A glutamate sits partway along a helix of the target, a bacterial DUF4160 domain-containing protein. Small glycine and alanine residues lie beside it, and a loop and strand run nearby. This is the surface our nanobody faces. All structures and binding effects here are computed by a model, not measured.

Target sequence: MSPTIFRERGYRFFFFSREESRSHVHVYCGSGEAKFWLEPEIELAKNYHLSRTQLKEIEGIIEAHYHELKSAWQRHFGS

Starting nanobody: QVQLQESGGGLVQPGGSLRLSCIASGRISDIIVLGWFRQVPGKERTFVSGISLRYDTIYYVNSVKGRFTISRDRAKNTVYLQMNSLKPEDTAVYYCAATLYQKMKTYWGQGTQVTVSS

Numbering runs sequentially along each chain, not by an antibody scheme. Every edit is to the nanobody, and each trial is compared with the parent sequence, the best design up to that point.

## Trial 1: CDR2 and CDR3

R54 forms salt bridges with target E59 and E63, the backbone of I58 hydrogen-bonds to target R9, and Y101 rests on target E41. What do R54->Y, I58->V and Y101->R do?

Prediction: The combination is expected to reduce affinity sharply, and the model cannot place the nanobody reliably. Losing R54's charge may contribute, but no edit is isolated.

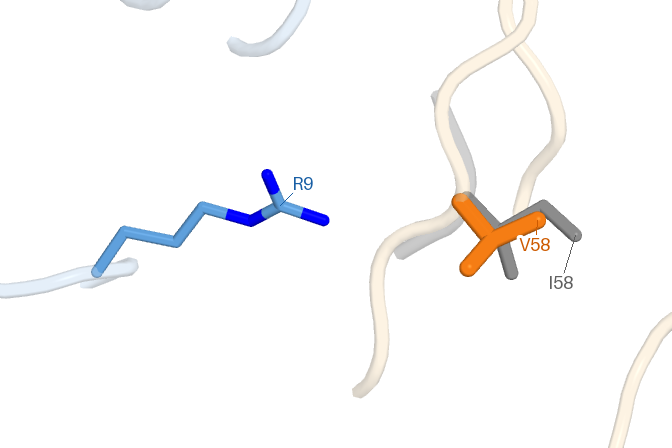
I58->V near target R9, with the old side chain gray, the new one orange and the target blue. Each close-up shows one of several predicted models, with close polar atoms joined by dashes; the description keeps to bonds found in a majority of the models.

## Trial 2: The CDR2 tyrosines

Y55 covers target K56, E59, G60 and E63, hydrogen-bonding to E59. Y59 meets target E8, R9, G60, I61 and A64. What about Y55->R and Y59->W, with I58->L beside target R9?

Prediction: This variant is far less likely to bind, by the model, and its position is uncertain. Changing both rings may spoil the fit against the helix.

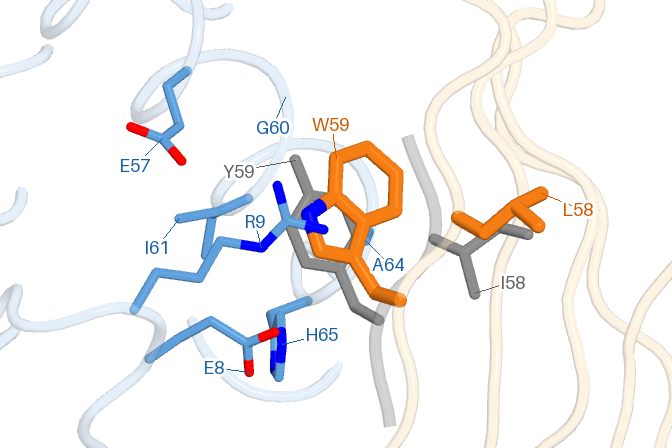
Y59->W and I58->L near target R9, G60, I61 and A64.

## Trial 3: Methionine and arginine

I32, in CDR1, only grazes target E63, while Y101 lies against target E41. How do I32->M and Y101->R fare?

Prediction: The pair is expected to enhance affinity and becomes the parent sequence. M32 reaches target I42, E63 and Y66, and R101 forms a salt bridge with E63. Flexible nonpolar packing and charge pairing could both help. Nearby, nanobody T57 gains contact with the helix and I58 loses its hydrogen bond.

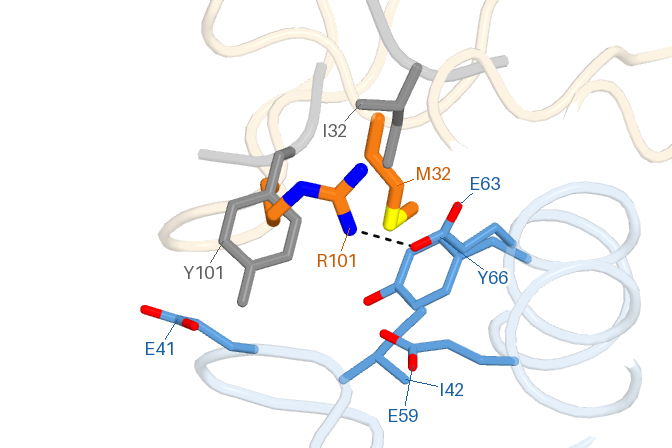
I32->M and Y101->R near target I42, E63 and Y66.

## Trial 4: Polar residues in both loops

Y55 lies along the helix, Q102 skims target P40 and E41, and M104 nestles against target P40, E41, I42 and Y66. What follows from Y55->R, Q102->H and M104->Q?

Prediction: The set is predicted to be strongly deleterious, with no dependable complex. Losing the ring and putting an amide on a largely nonpolar patch are both plausible causes.

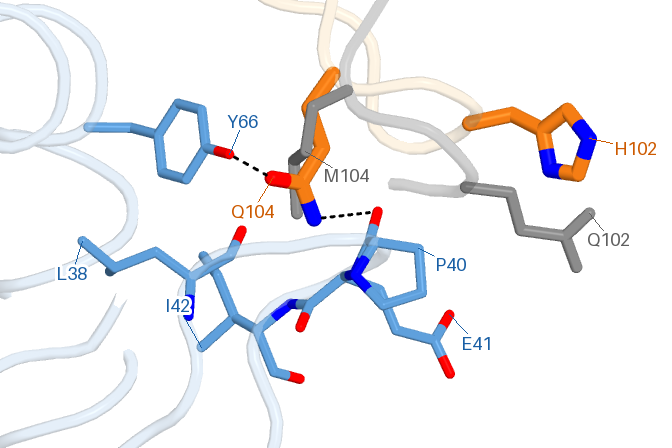
M104->Q and Q102->H near target P40, E41, I42 and Y66.

## Trial 5: Leucine at 55

Y55 offers a flat ring over target G60 and a hydroxyl to target E59. Can Y55->L fill that role?

Prediction: Affinity is expected to fall. L55 only brushes target K56 and G60, and the nanobody shifts, pulling its M32 off target I42 and Y66. Hydrophobicity alone seems insufficient here.

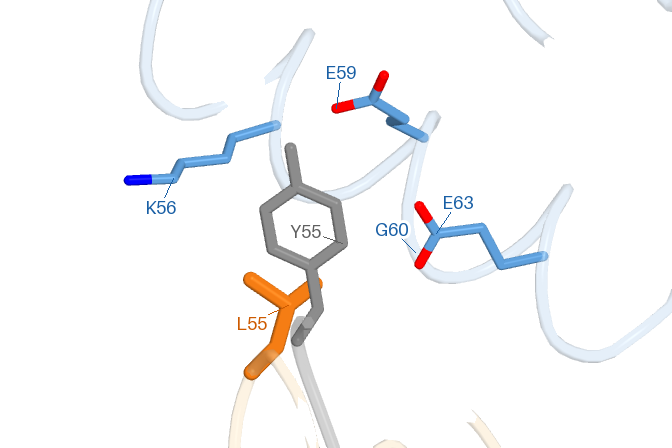
Y55->L near target K56, E59, G60 and E63.

## Trial 6: All three loops

D30 and L53 make no lasting target contact, while M104 sits against the target's P40, E41, I42 and Y66. What do D30->S, L53->I and M104->L bring?

Prediction: Together they are predicted to be deleterious. L104 keeps target E41 and Y66 but loses P40 and I42. That may matter, though the other edits could act indirectly.

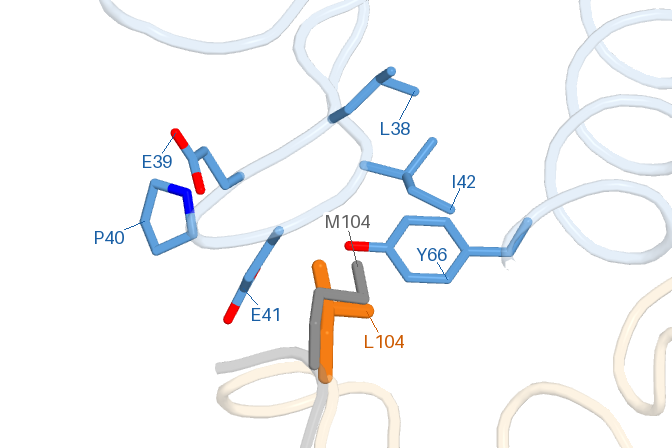
M104->L near target P40, E41, I42 and Y66.

## Trial 7: Polar contacts in CDR3

T99 touches target Y66 and hydrogen-bonds to target H67, while R101 pairs with target E63. How do T99->Q and R101->H compare?

Prediction: By the model, binding is much less likely, and no clear placement emerges. Histidine is shorter than arginine and mostly uncharged, so it probably cannot keep the salt bridge. Glutamine may also crowd the site.

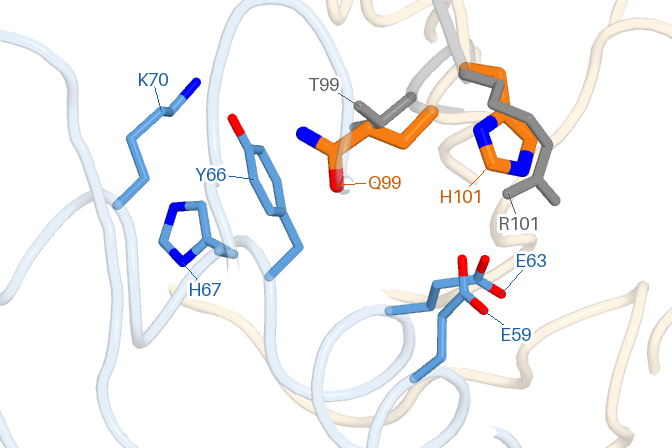
R101->H and T99->Q near target E63, Y66 and H67.

## Trial 8: Along CDR2

S52 hydrogen-bonds to target E63, and I58 grazes target A64. Y59 now lies against target A64, H65 and E68, hydrogen-bonding to the last. What about S52->N, I58->T and Y59->W?

Prediction: A large loss of affinity is expected, without a trustworthy structure. The bulkier asparagine or tryptophan may not fit.

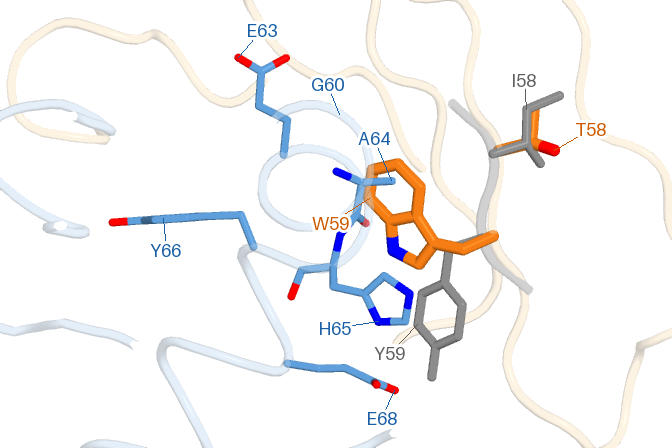
Y59->W and I58->T, laid onto the parent sequence's pose near target A64, H65 and E68.

## Trial 9: Lysine, threonine and glycine

R54 pairs with target E59, I58 skims target A64, and M104 covers the patch around target I42. What do R54->K, I58->T and M104->G change?

Prediction: The variant is less likely to bind, by the model. K54 keeps the salt bridge and T58's backbone hydrogen-bonds to target R9, but G104 merely grazes target Y66. The uncovered patch is a likely cost.

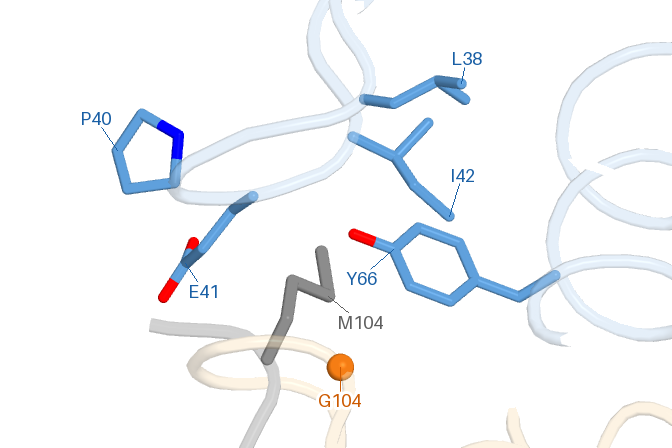
M104->G near target P40, I42 and Y66.

## Trial 10: Proline at 50

G50, in CDR2, makes only faint contact with target A64. Does G50->P matter?

Prediction: The edit is predicted to be neutral, and the parent sequence stays. Proline fits against target A64, but the added contact brings no evident gain.

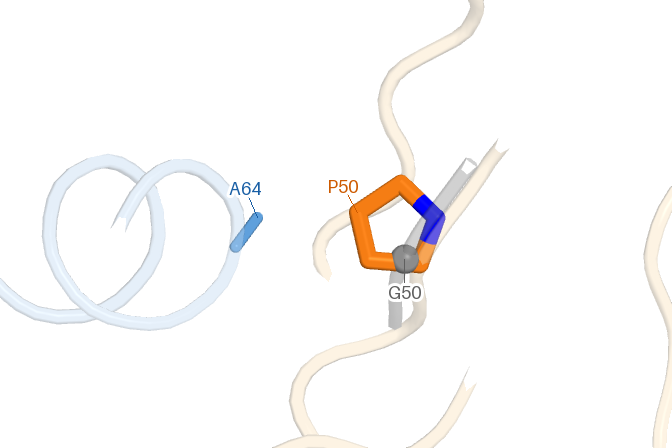
G50->P beside target A64.

## Trial 11: Serine at 55

Y55 spans the target helix from K56 to E63, its hydroxyl bonding to E59. What happens with Y55->S, which also carries a hydroxyl?

Prediction: This is predicted to be highly deleterious. S55 has only a glancing contact with target G60. Together with the leucine result, this suggests the position needs tyrosine's reach and broad face.

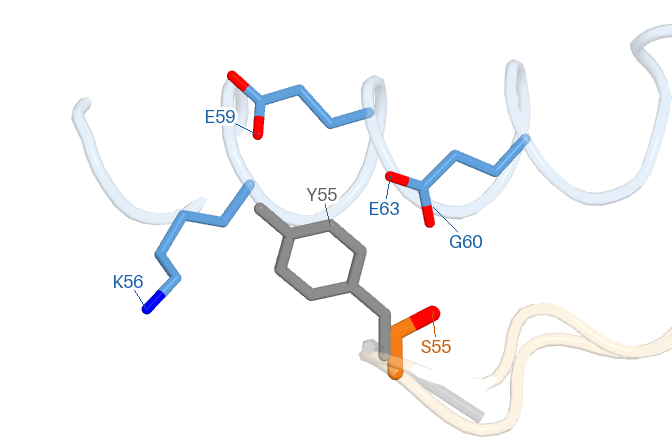
Y55->S near target K56, E59, G60 and E63.

## Trial 12: Asparagine and two lysines

M32 contacts target I42, E63 and Y66, R101 pairs with target E63, and T106 touches target H67. How do M32->N, R101->K and T106->K fare?

Prediction: Expected affinity drops steeply, and the model settles on no convincing arrangement. Asparagine may suit the nonpolar patch poorly, and lysine lacks arginine's forked hydrogen-bonding tip.

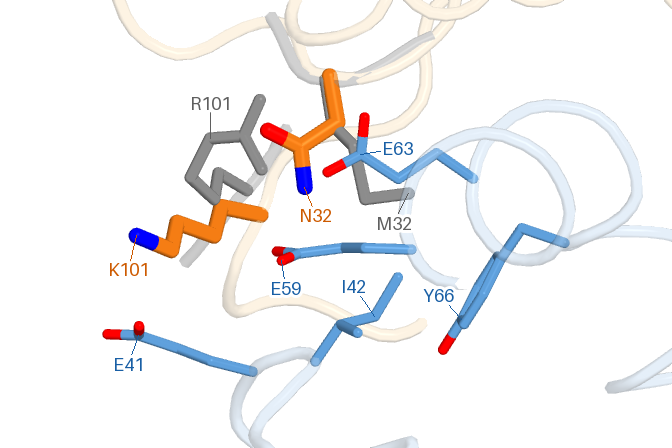
M32->N and R101->K, laid onto the parent sequence's pose near target I42, E63 and Y66.

## Trial 13: Isoleucine at 34

L34, in CDR1, has no persistent contact with the target. What does L34->I do?

Prediction: It is predicted to be beneficial and joins the parent sequence. I34 also stays clear of the target, so contacts do not explain the gain. It may alter how the loop is supported.

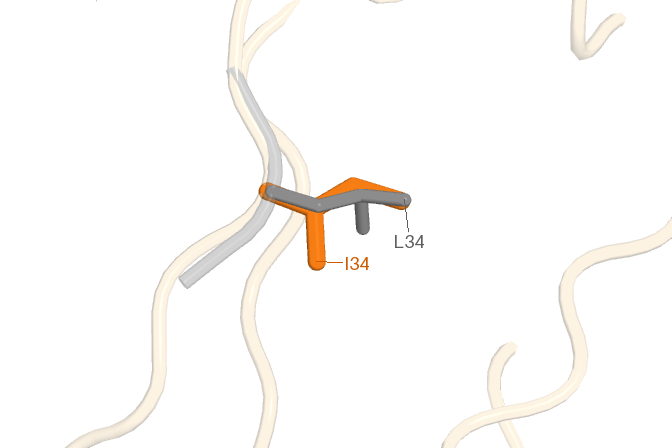
L34->I, with no target residue close enough to draw.

## Trial 14: Two basic residues and a glycine

G50 grazes target A64, R54 pairs with target E59, and K103 shares a backbone hydrogen bond with target P40. What comes of G50->M, R54->S and K103->I?

Prediction: The trio is expected to reduce affinity. M50 meets target A64, but S54 only skims target E63, and I103 loses steady contact. Removing two positive charges near an acidic surface probably hurts.

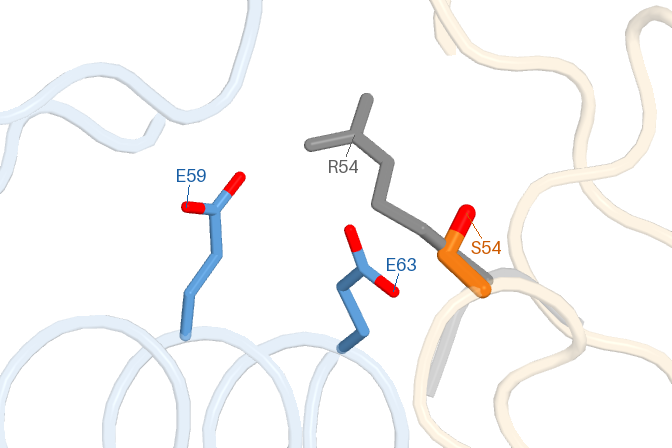
R54->S near target E59 and E63.

## Trial 15: Isoleucine and two acids

M32 reaches target I42, E63 and Y66, G50 lies near target A64, and Y59 hydrogen-bonds to target E68. What about M32->I, G50->D and Y59->E?

Prediction: The model finds binding far less likely and gives no reliable structure. The new acids may be repelled by the target's glutamates, while isoleucine probably gives up methionine's reach.

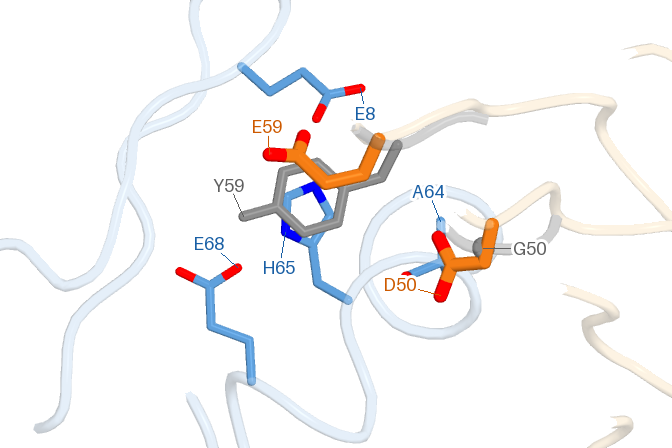
Y59->E and G50->D near target A64, H65 and E68.

## Trial 16: Smaller CDR2 side chains

T57 rests on target G60, I61 and A64, and Y59 on target A64, H65 and E68. What is the effect of T57->A and Y59->G?

Prediction: The pair is predicted to be neutral and is not kept. A57 retains target G60, while G59 only brushes target A64 and H65. A new salt bridge from nanobody framework K65 to target E8 may compensate.

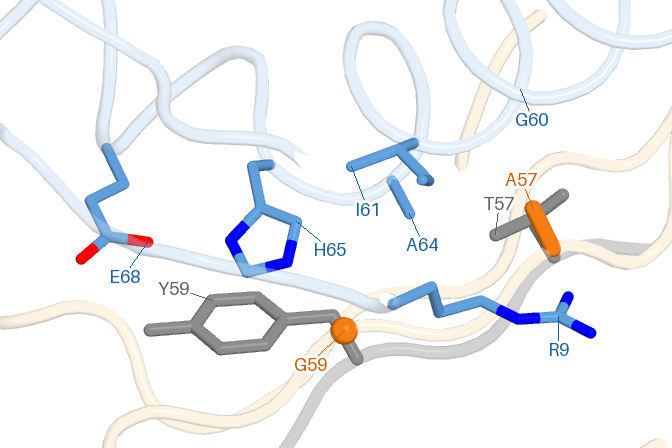
T57->A and Y59->G near target G60, I61, A64 and H65.

## Trial 17: Valine, arginine and leucine

L53 has no steady target contact, Q102 skims target P40 and E41, and M104 touches target E41, I42 and Y66. What do L53->V, Q102->R and M104->L do?

Prediction: They are expected to enhance affinity and are carried forward. L104 covers target P40, E41, I42 and Y66. R102 remains peripheral, though its charge may suit the acidic loop, and V53 stays off the interface. Leucine at 104 also appeared in a losing set, so it cannot take the credit alone.

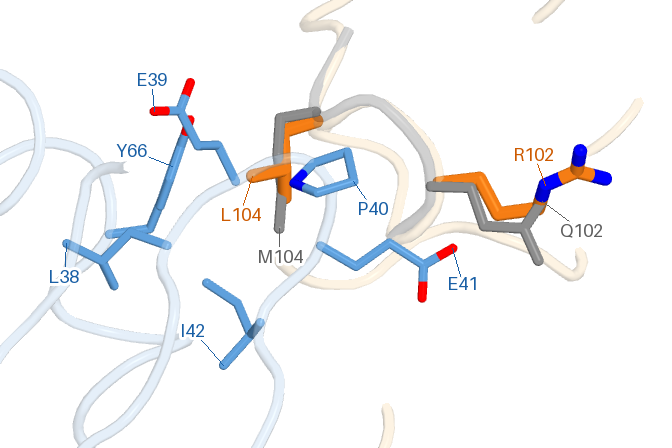
M104->L and Q102->R near target P40, E41, I42 and Y66.

The best design overall carries I32->M, L34->I, L53->V, Y101->R, Q102->R and M104->L. By the model, it is far more likely to bind than the starting nanobody, with a confidently predicted interface.

Final nanobody: QVQLQESGGGLVQPGGSLRLSCIASGRISDIMVIGWFRQVPGKERTFVSGISVRYDTIYYVNSVKGRFTISRDRAKNTVYLQMNSLKPEDTAVYYCAATLRRKLKTYWGQGTQVTVSS

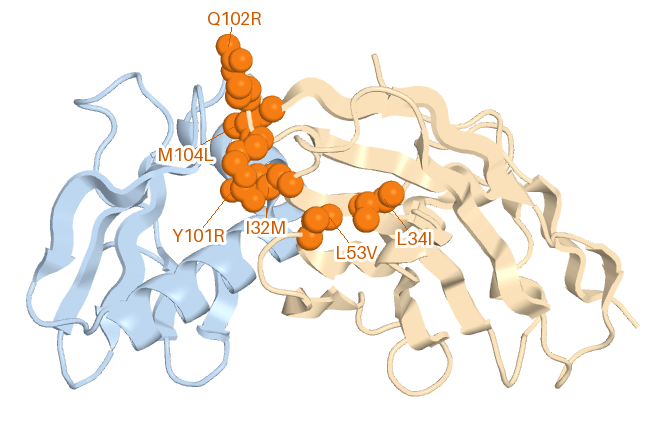
The final complex, with the target pale blue, the nanobody pale orange and side chains that differ from the start as orange spheres.

The predictions favor a binder that meets target E59 and E63 with positive charge, here R54 and R101, and lays a tyrosine at 55 across target G60. That tyrosine has the clearest support, since both single replacements reduce predicted affinity. The patch around target I42 and Y66 appears to suit nonpolar side chains: methionine at 32, and leucine or methionine at 104. Small hydroxyl-bearing residues, S52 and T99, supply hydrogen bonds to target E63 and H67.

Away from the interface, the model prefers isoleucine at 34, and it tolerates trimming 57 and 59 together. It argues against shrinking Y55. Less certainly, because these edits came in groups, it disfavors removing the positive charges, adding acids or a tryptophan at 59 to CDR2, and putting polar or tiny residues against the nonpolar patch.